# A nanobody against a Treponema cupin

The surface that this nanobody (VHH) covers on its target, a cupin from an unclassified Treponema, is a patchwork of strands, loops and helical stretches, with charged side chains set among nonpolar ones. All structures here are computed, and each effect on binding is a judgment from a predicted interface, not a measurement.

Target sequence: MEGLKGTAFAGEGLLWAYDNKSWCIGIKNFKPANSIESLDCLEVHRATDEIFVHIQGDCCLLMRDKEGSFHGAMMECGSLYKVPLGVWHTTVTKPGAKMVIAEKSGTDMTNSEIMRLDAKEQAAAKAAVKAAGF

Starting nanobody: QVQLVESGGGLVQAGGSLRLSCAASGFTADVWRMEWYRQAPGKEREGVARLYSRGHGTRYADSVKGRFTISRDNAKNTVYLQMNSLKPEDTAVYYCNVETRRNPGWQADYWGQGTQVTVSA

Predicted complex (target, then binder):
Amino acid sequence: MEGLKGTAFAGEGLLWAYDNKSWCIGIKNFKPANSIESLDCLEVHRATDEIFVHIQGDCCLLMRDKEGSFHGAMMECGSLYKVPLGVWHTTVTKPGAKMVIAEKSGTDMTNSEIMRLDAKEQAAAKAAVKAAGF
Amino acid sequence: QVQLVESGGGLVQAGGSLRLSCAASGFTADVWRMEWYRQAPGKEREGVARLYSRGHGTRYADSVKGRFTISRDNAKNTVYLQMNSLKPEDTAVYYCNVETRRNPGWQADYWGQGTQVTVSA
């Protein structure tokens, strides 16, 4: 029974576990690039909202507003978070973190952007993550 | 099928140089970030060098700044790590990691199997 067999992912990083050509679902685990020590950029999607559902471990959702201020929130198990289209964001995690993500199919670097953070911005972003309880 | 194959490791005396290669096959062009990690016996894996796509620059671990250089040859779909002024502390297995933002249904993160670098005193 195809529908009775779940998809599991125990590796590092992201697995796109489902895609129906309109929207897709990924299982996202910790990887070193998502650690607080590695925080040096944000990303934005111009064609999709992004949904995060927290499963386990320490995950902080970080957003930057139009005035350039950083805002962080520690995710809670079973809670759903929406990053609206056009919002600069990232997730910051510790080993053992797991979440489910959803967005439109076809999201890639042609409809997404990166913002590199300078040293002052990195410090501010990390402070916001810590202030959230990370 | 996406594959990453590291090469260029080996034994070298302190002060010497090595150039590691990570050849990628089966990729489409939508690569977000390329990295080298290393893991010494009994230690946690640590990031060494990172190259962001689309001109967003590089990042290095403090322990290798000024000695190691990450680069990419797009025509060969290969990432390099030039390691100069090697120290015994650089002894480790070196891993290539690539993150893509394309090809739904594929893993977004890929790892090579590693190449050993041993630096003798």
């Amino acid at each position: 029974m195809e529908g009775l067999k779940g998809t599991a992912f125990a590796g590092e990083g992201l697995l796109w576990a489902y895609d129906n050509k309109s929207w897709c679902i990924g299982i996202k685990n910790f990887k070193p690039a998502n650690s607080i020590e590695s925080l040096d950029c944000l990303e934005v999607h111009r064609a999709t909202d992004e949904i995060f559902v927290h499963i386990q471990g320490d995950c902080c959702l970080l957003m930057r507003d139009k005035e350039g201020s950083f805002h962080g929130a520690m995710m809670e198990c079973g809670s759903l978070y929406k990053v609206p289209l056009g919002v600069w964001h990232t997730t910051v995690t510790k080993p053992g973190a797991k979440m489910v993500i959803a967005e439109k199919s076809g999201t890639d670097m042609t409809n997404s952007e990166i913002m590199r953070l300078d040293a002052k911005e990195q410090a501010a972003a990390k402070a916001a993550v810590k202030a959230a309880g990370f | 099928q996406v594959q990453l194959v590291e090469s260029g490791g080996g034994l070298v005396q302190a002060g010497g140089s090595l150039r590691l290669s990570c050849a990628a096959s089966g990729f489409t062009a939508d690569v977000w970030r390329m990295e080298w990690y290393r893991q010494a016996p009994g230690k946690e894996r640590e990031g060494v060098a990172r190259l962001y796509s689309r001109g967003h620059g590089t990042r290095y671990a403090d322990s290798v700044k000024g000695r190691f250089t990450i680069s990419r040859d797009n025509a060969k779909n290969t990432v390099y790590l030039q390691m100069n002024s090697l120290k015994p502390e650089d002894t480790a297995v070196y891993y290539c990691n690539v993150e893509t933002r394309r090809n739904p249904g594929w893993q977004a993160d890929y790892w090579g199997q590693g190449t050993q670098v041993t630096v003798s005193a």

Numbering runs sequentially along each chain, with no antibody scheme. Every change is made in the binder, on the best design so far.

## The CDR3 loop

Trial 1 is R101E. Judged against the starting design, it is predicted to confer greatly diminished binding. Binder R101, in CDR3, hydrogen-bonds to target H45 and rests against target D108, whereas the glutamate variant cannot be placed reliably on the target. Target E43 and E103 also lie nearby, so the likely trouble is a negative charge entering an acidic patch.

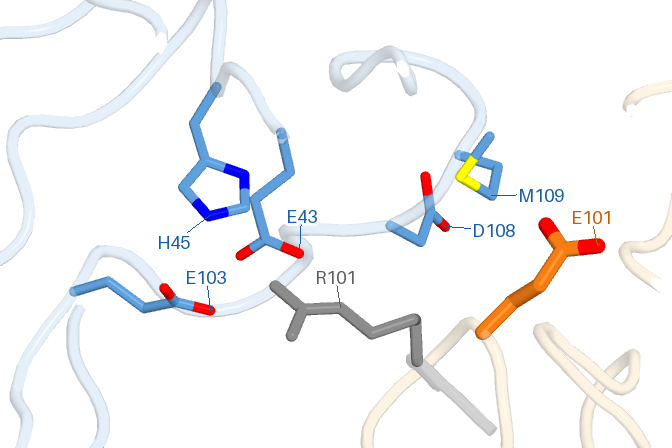
R101E near target E43, H45, E103 and D108, with the old side chain gray, the new one orange and target residues blue, as in all the close-ups. Throughout, dashed lines are the polar contacts of just the one model drawn; the text counts only contacts that most of the models share.

In trial 2, G105Q yields a binder predicted to be about equivalent to the starting design. Glycine and glutamine alike only graze target W16, so this CDR3 position seems to have room to spare. Binder R102 gains a salt bridge with target D108, but with no clear benefit, and the change is not kept.

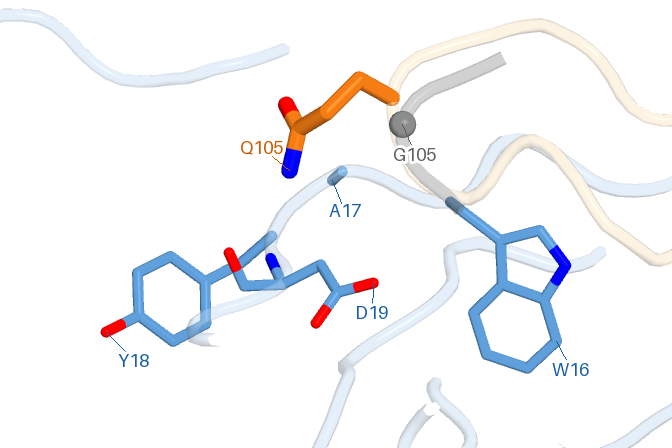
G105Q beside target W16, A17, Y18 and D19.

With E99Y, in trial 3, binding is expected to decrease sharply. Binder E99, in CDR3, forms a salt bridge with target K31; with tyrosine there, no dependable arrangement of the complex emerges. Lost charge pairing and the bulk of the ring could both contribute.

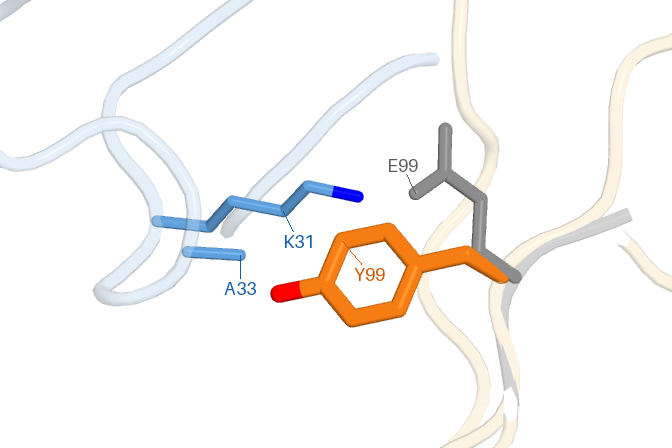
E99Y, laid onto the earlier design's pose, with target K31 and A33.

## Within CDR2 and at the end of CDR3

If S53A is introduced, as in trial 4, binding is predicted to improve. Neither serine nor alanine at this CDR2 position keeps up any contact with the target, so the contacts do not explain the gain. Removing the hydroxyl may help the loop present its neighbors, binder Y52 and R54. S53A is carried forward as the best design so far.

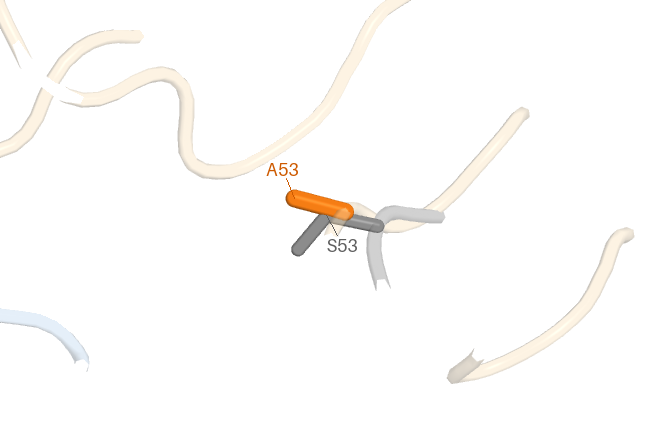
S53A, with no target residue close enough to be drawn.

Once D109A is introduced in trial 5, the nanobody becomes a much weaker binder in the prediction. Binder D109, late in CDR3, lies against target G13 and K31, hydrogen-bonds to the backbone of target L14 and forms a salt bridge with K31. Alanine offers neither charge nor a polar side chain, and the variant's position on the target becomes uncertain.

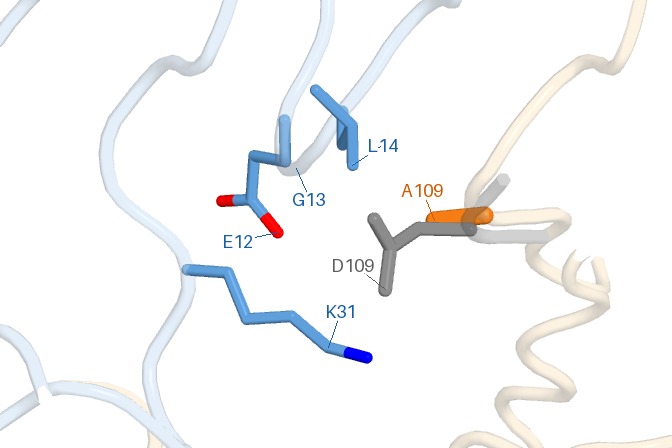
D109A with target E12, G13, L14 and K31.

Trial 6 is D109N. Judged against the best design so far, it confers greatly diminished predicted binding. Again the complex cannot be modelled with confidence. Asparagine has nearly the shape of aspartate and can still hydrogen-bond, so the two variants together suggest that the negative charge facing target K31 is what matters.

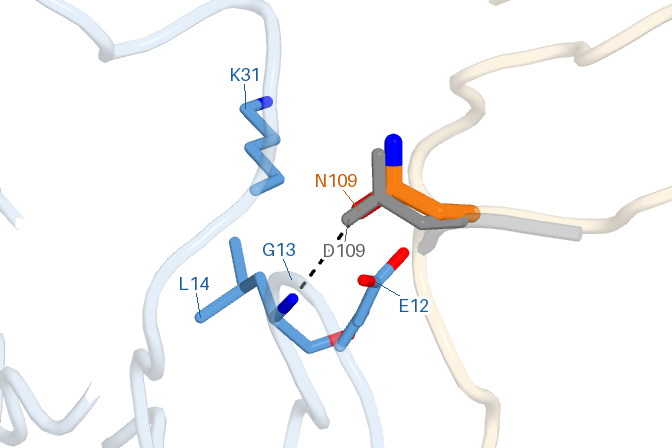
D109N with target E12, G13, L14 and K31.

## Facing target D40, D19 and M109

In trial 7, R50E yields a far looser binder by prediction. Binder R50, in CDR2, forms a salt bridge with target D40. Glutamate would set one acid against another, a plausible reason why the variant finds no convincing fit.

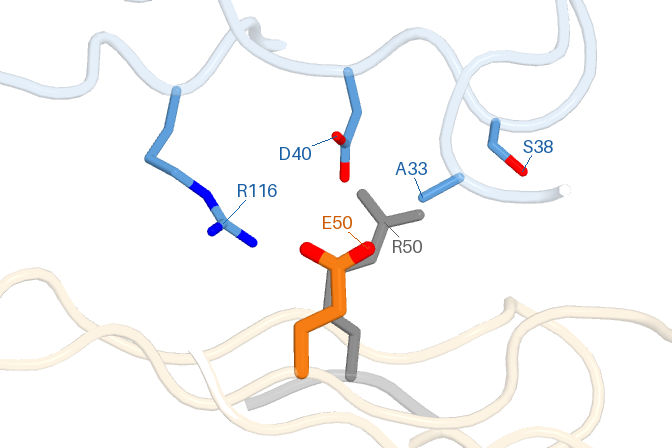
R50E with target A33, S38, D40 and R116.

With P104R, in trial 8, binding is expected to stay level with the best design so far. The CDR3 proline rests on target D19, while the arginine instead sits near the like charge of target K21. Elsewhere, binder R101 gains contact with target M109. These shifts may offset each other or simply matter little, and proline stays.

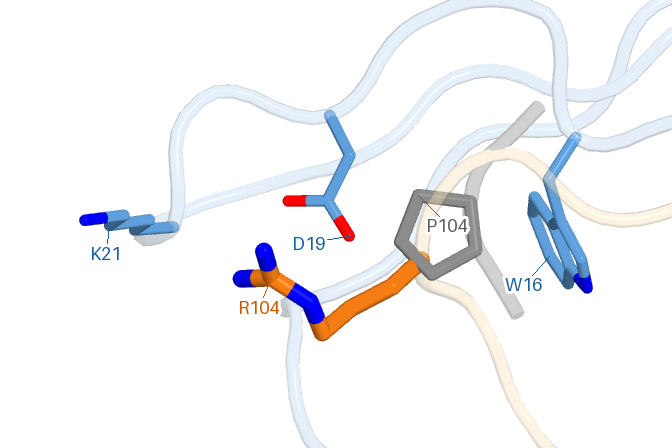
P104R with target W16, D19 and K21.

If R50L is introduced, as in trial 9, predicted binding weakens. Leucine loses the salt bridge with target D40 and makes no lasting contact in its place. A new backbone hydrogen bond between binder D109 and target L14 does not make up the difference. The order at position 50, arginine above leucine above glutamate, fits attraction, indifference and repulsion toward D40.

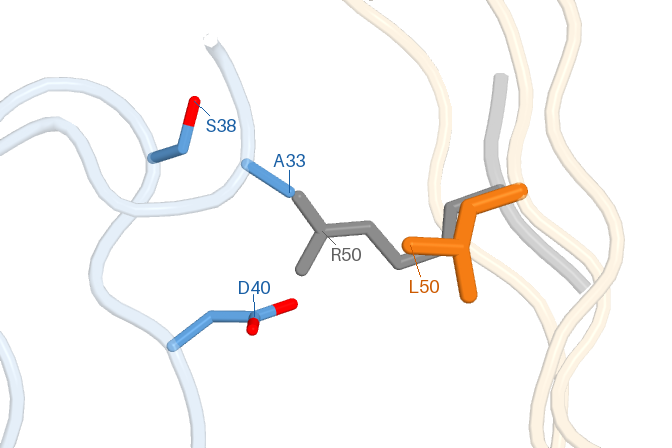
R50L with target A33, S38 and D40.

Once R54L is introduced in trial 10, the nanobody is predicted to be a weaker binder. Both arginine and leucine at this CDR2 position lie against target M109, but the variant loses a hydrogen bond from binder R59 to the backbone of target S38. The cost may therefore come from a shift in how the loop sits.

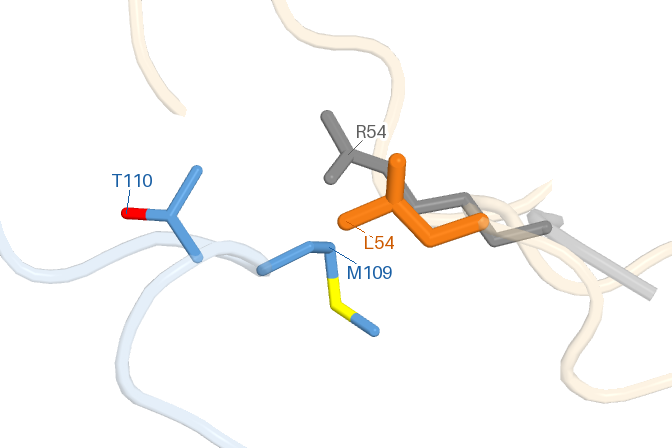
R54L with target M109 and T110.

## The middle of CDR3 and the edge of CDR2

Trial 11 is N103H. Judged against the best design so far, it confers essentially no change in predicted binding. The CDR3 asparagine only brushes target W16, and histidine holds no persistent contact, so there appears to be little to lose. The change is not kept.

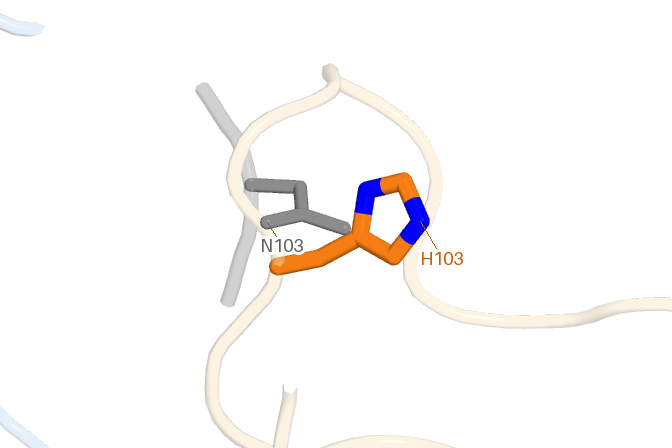
N103H, with no target residue close enough to be drawn.

R102Y, applied in trial 12, is predicted to yield a looser binder. Binder R102, in CDR3, makes only glancing contact with target D108, and tyrosine makes no stable contact. So faint a contact hardly explains the loss, although a positive charge near this acidic surface could help from a distance.

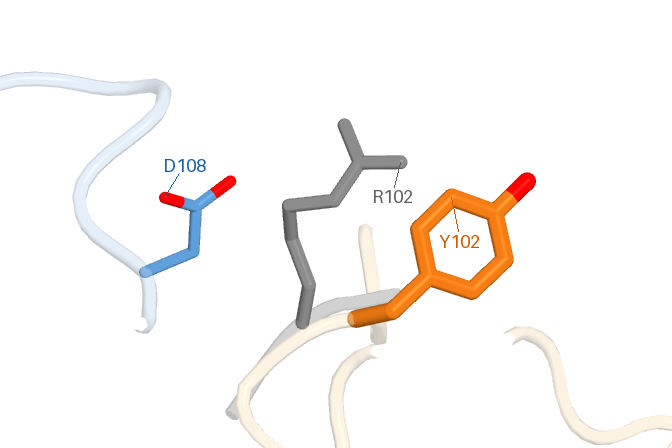
R102Y with target D108.

With R101S, in trial 13, binding is expected to decrease. In the best design so far, binder R101 forms a salt bridge with target E103, whereas the short, neutral serine merely touches target D108. Serine costs less than glutamate did in trial 1, consistent with an acidic patch that favors a positive charge and repels a negative one.

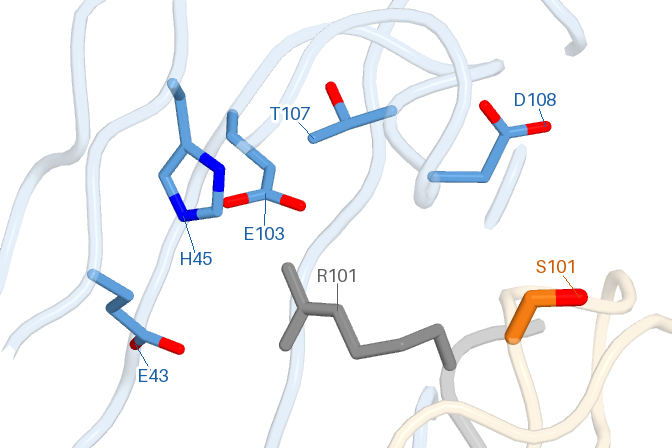
R101S with target E43, H45, E103, T107 and D108.

If R54Y is introduced, as in trial 14, binding is predicted to weaken. Tyrosine preserves the contact with target M109, but binder W32, in CDR1, loses contact with target E43. As with leucine, touching the methionine is not enough. Arginine's charge or flexible reach may help seat the binder, though the contacts leave this open.

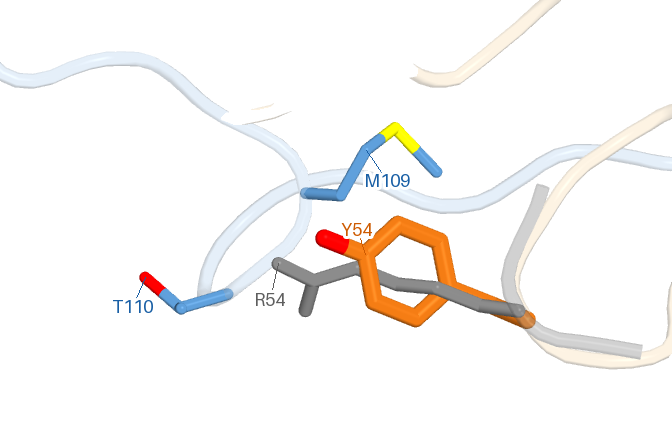
R54Y with target M109 and T110.

Once W106G is introduced in trial 15, the nanobody becomes a much tighter binder in the prediction. Tryptophan and glycine at this CDR3 position both hydrogen-bond to target W16, backbone to backbone, so that link needs no side chain. Binder R101 also gains contact with target M109, but the same gain accompanied P104R without benefit. A possible explanation is that shedding the large ring and freeing the backbone lets CDR3 settle along the target strand. W106G is kept.

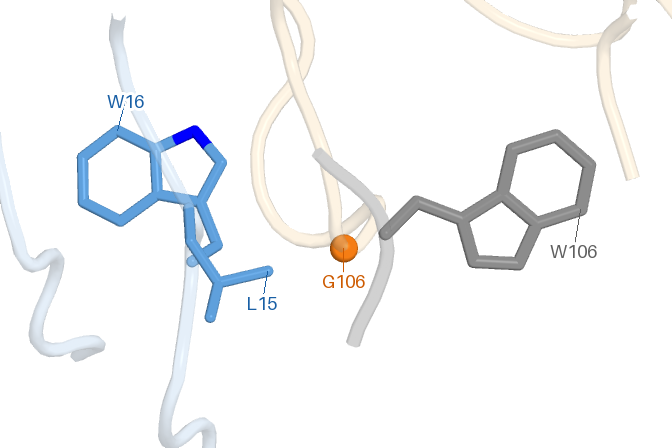
W106G with target L15 and W16.

## What this target wants from a binder

The best design overall combines S53A and W106G. Its interface is modelled with confidence, and its predicted binding is far better than that of the starting nanobody.

Final design: QVQLVESGGGLVQAGGSLRLSCAASGFTADVWRMEWYRQAPGKEREGVARLYARGHGTRYADSVKGRFTISRDNAKNTVYLQMNSLKPEDTAVYYCNVETRRNPGGQADYWGQGTQVTVSA

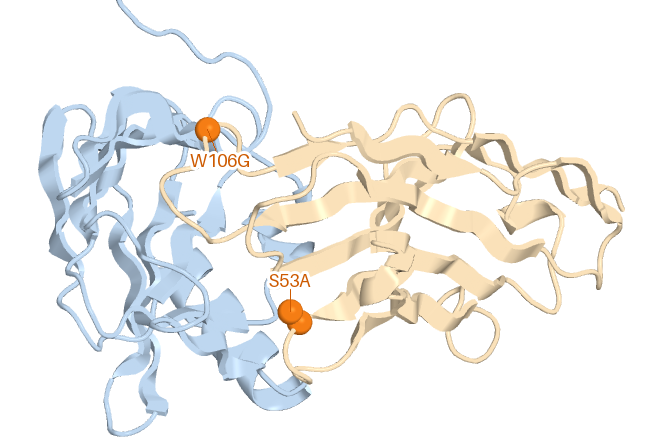
The whole final complex, with the target pale blue, the binder pale orange and the side chains that differ from the start as orange spheres.

Above all, the predictions favor matched charges. Binder E99 and D109 supply acids for target K31. Binder R50 supplies a positive charge for target D40, and binder R101 does the same for the acidic patch, pairing with target E43 in the final model. The predictions also prefer arginine at binder positions 54 and 102, for less certain reasons.

Around these pairs, binder G106 and A108 make backbone hydrogen bonds to the target strand at W16 and L14. Binder W32 covers target M109 and I114, and binder Y52 and R59 engage target D40, although these three binder residues were never varied.

The predictions favor small residues where the side chain has no evident partner, namely alanine at binder position 53 and glycine at 106, and are indifferent to the changes tried at 103 through 105. They argue against neutralizing or reversing the paired charges, even with a substitute as similar as asparagine for aspartate, and against trading the interface arginines for leucine or tyrosine.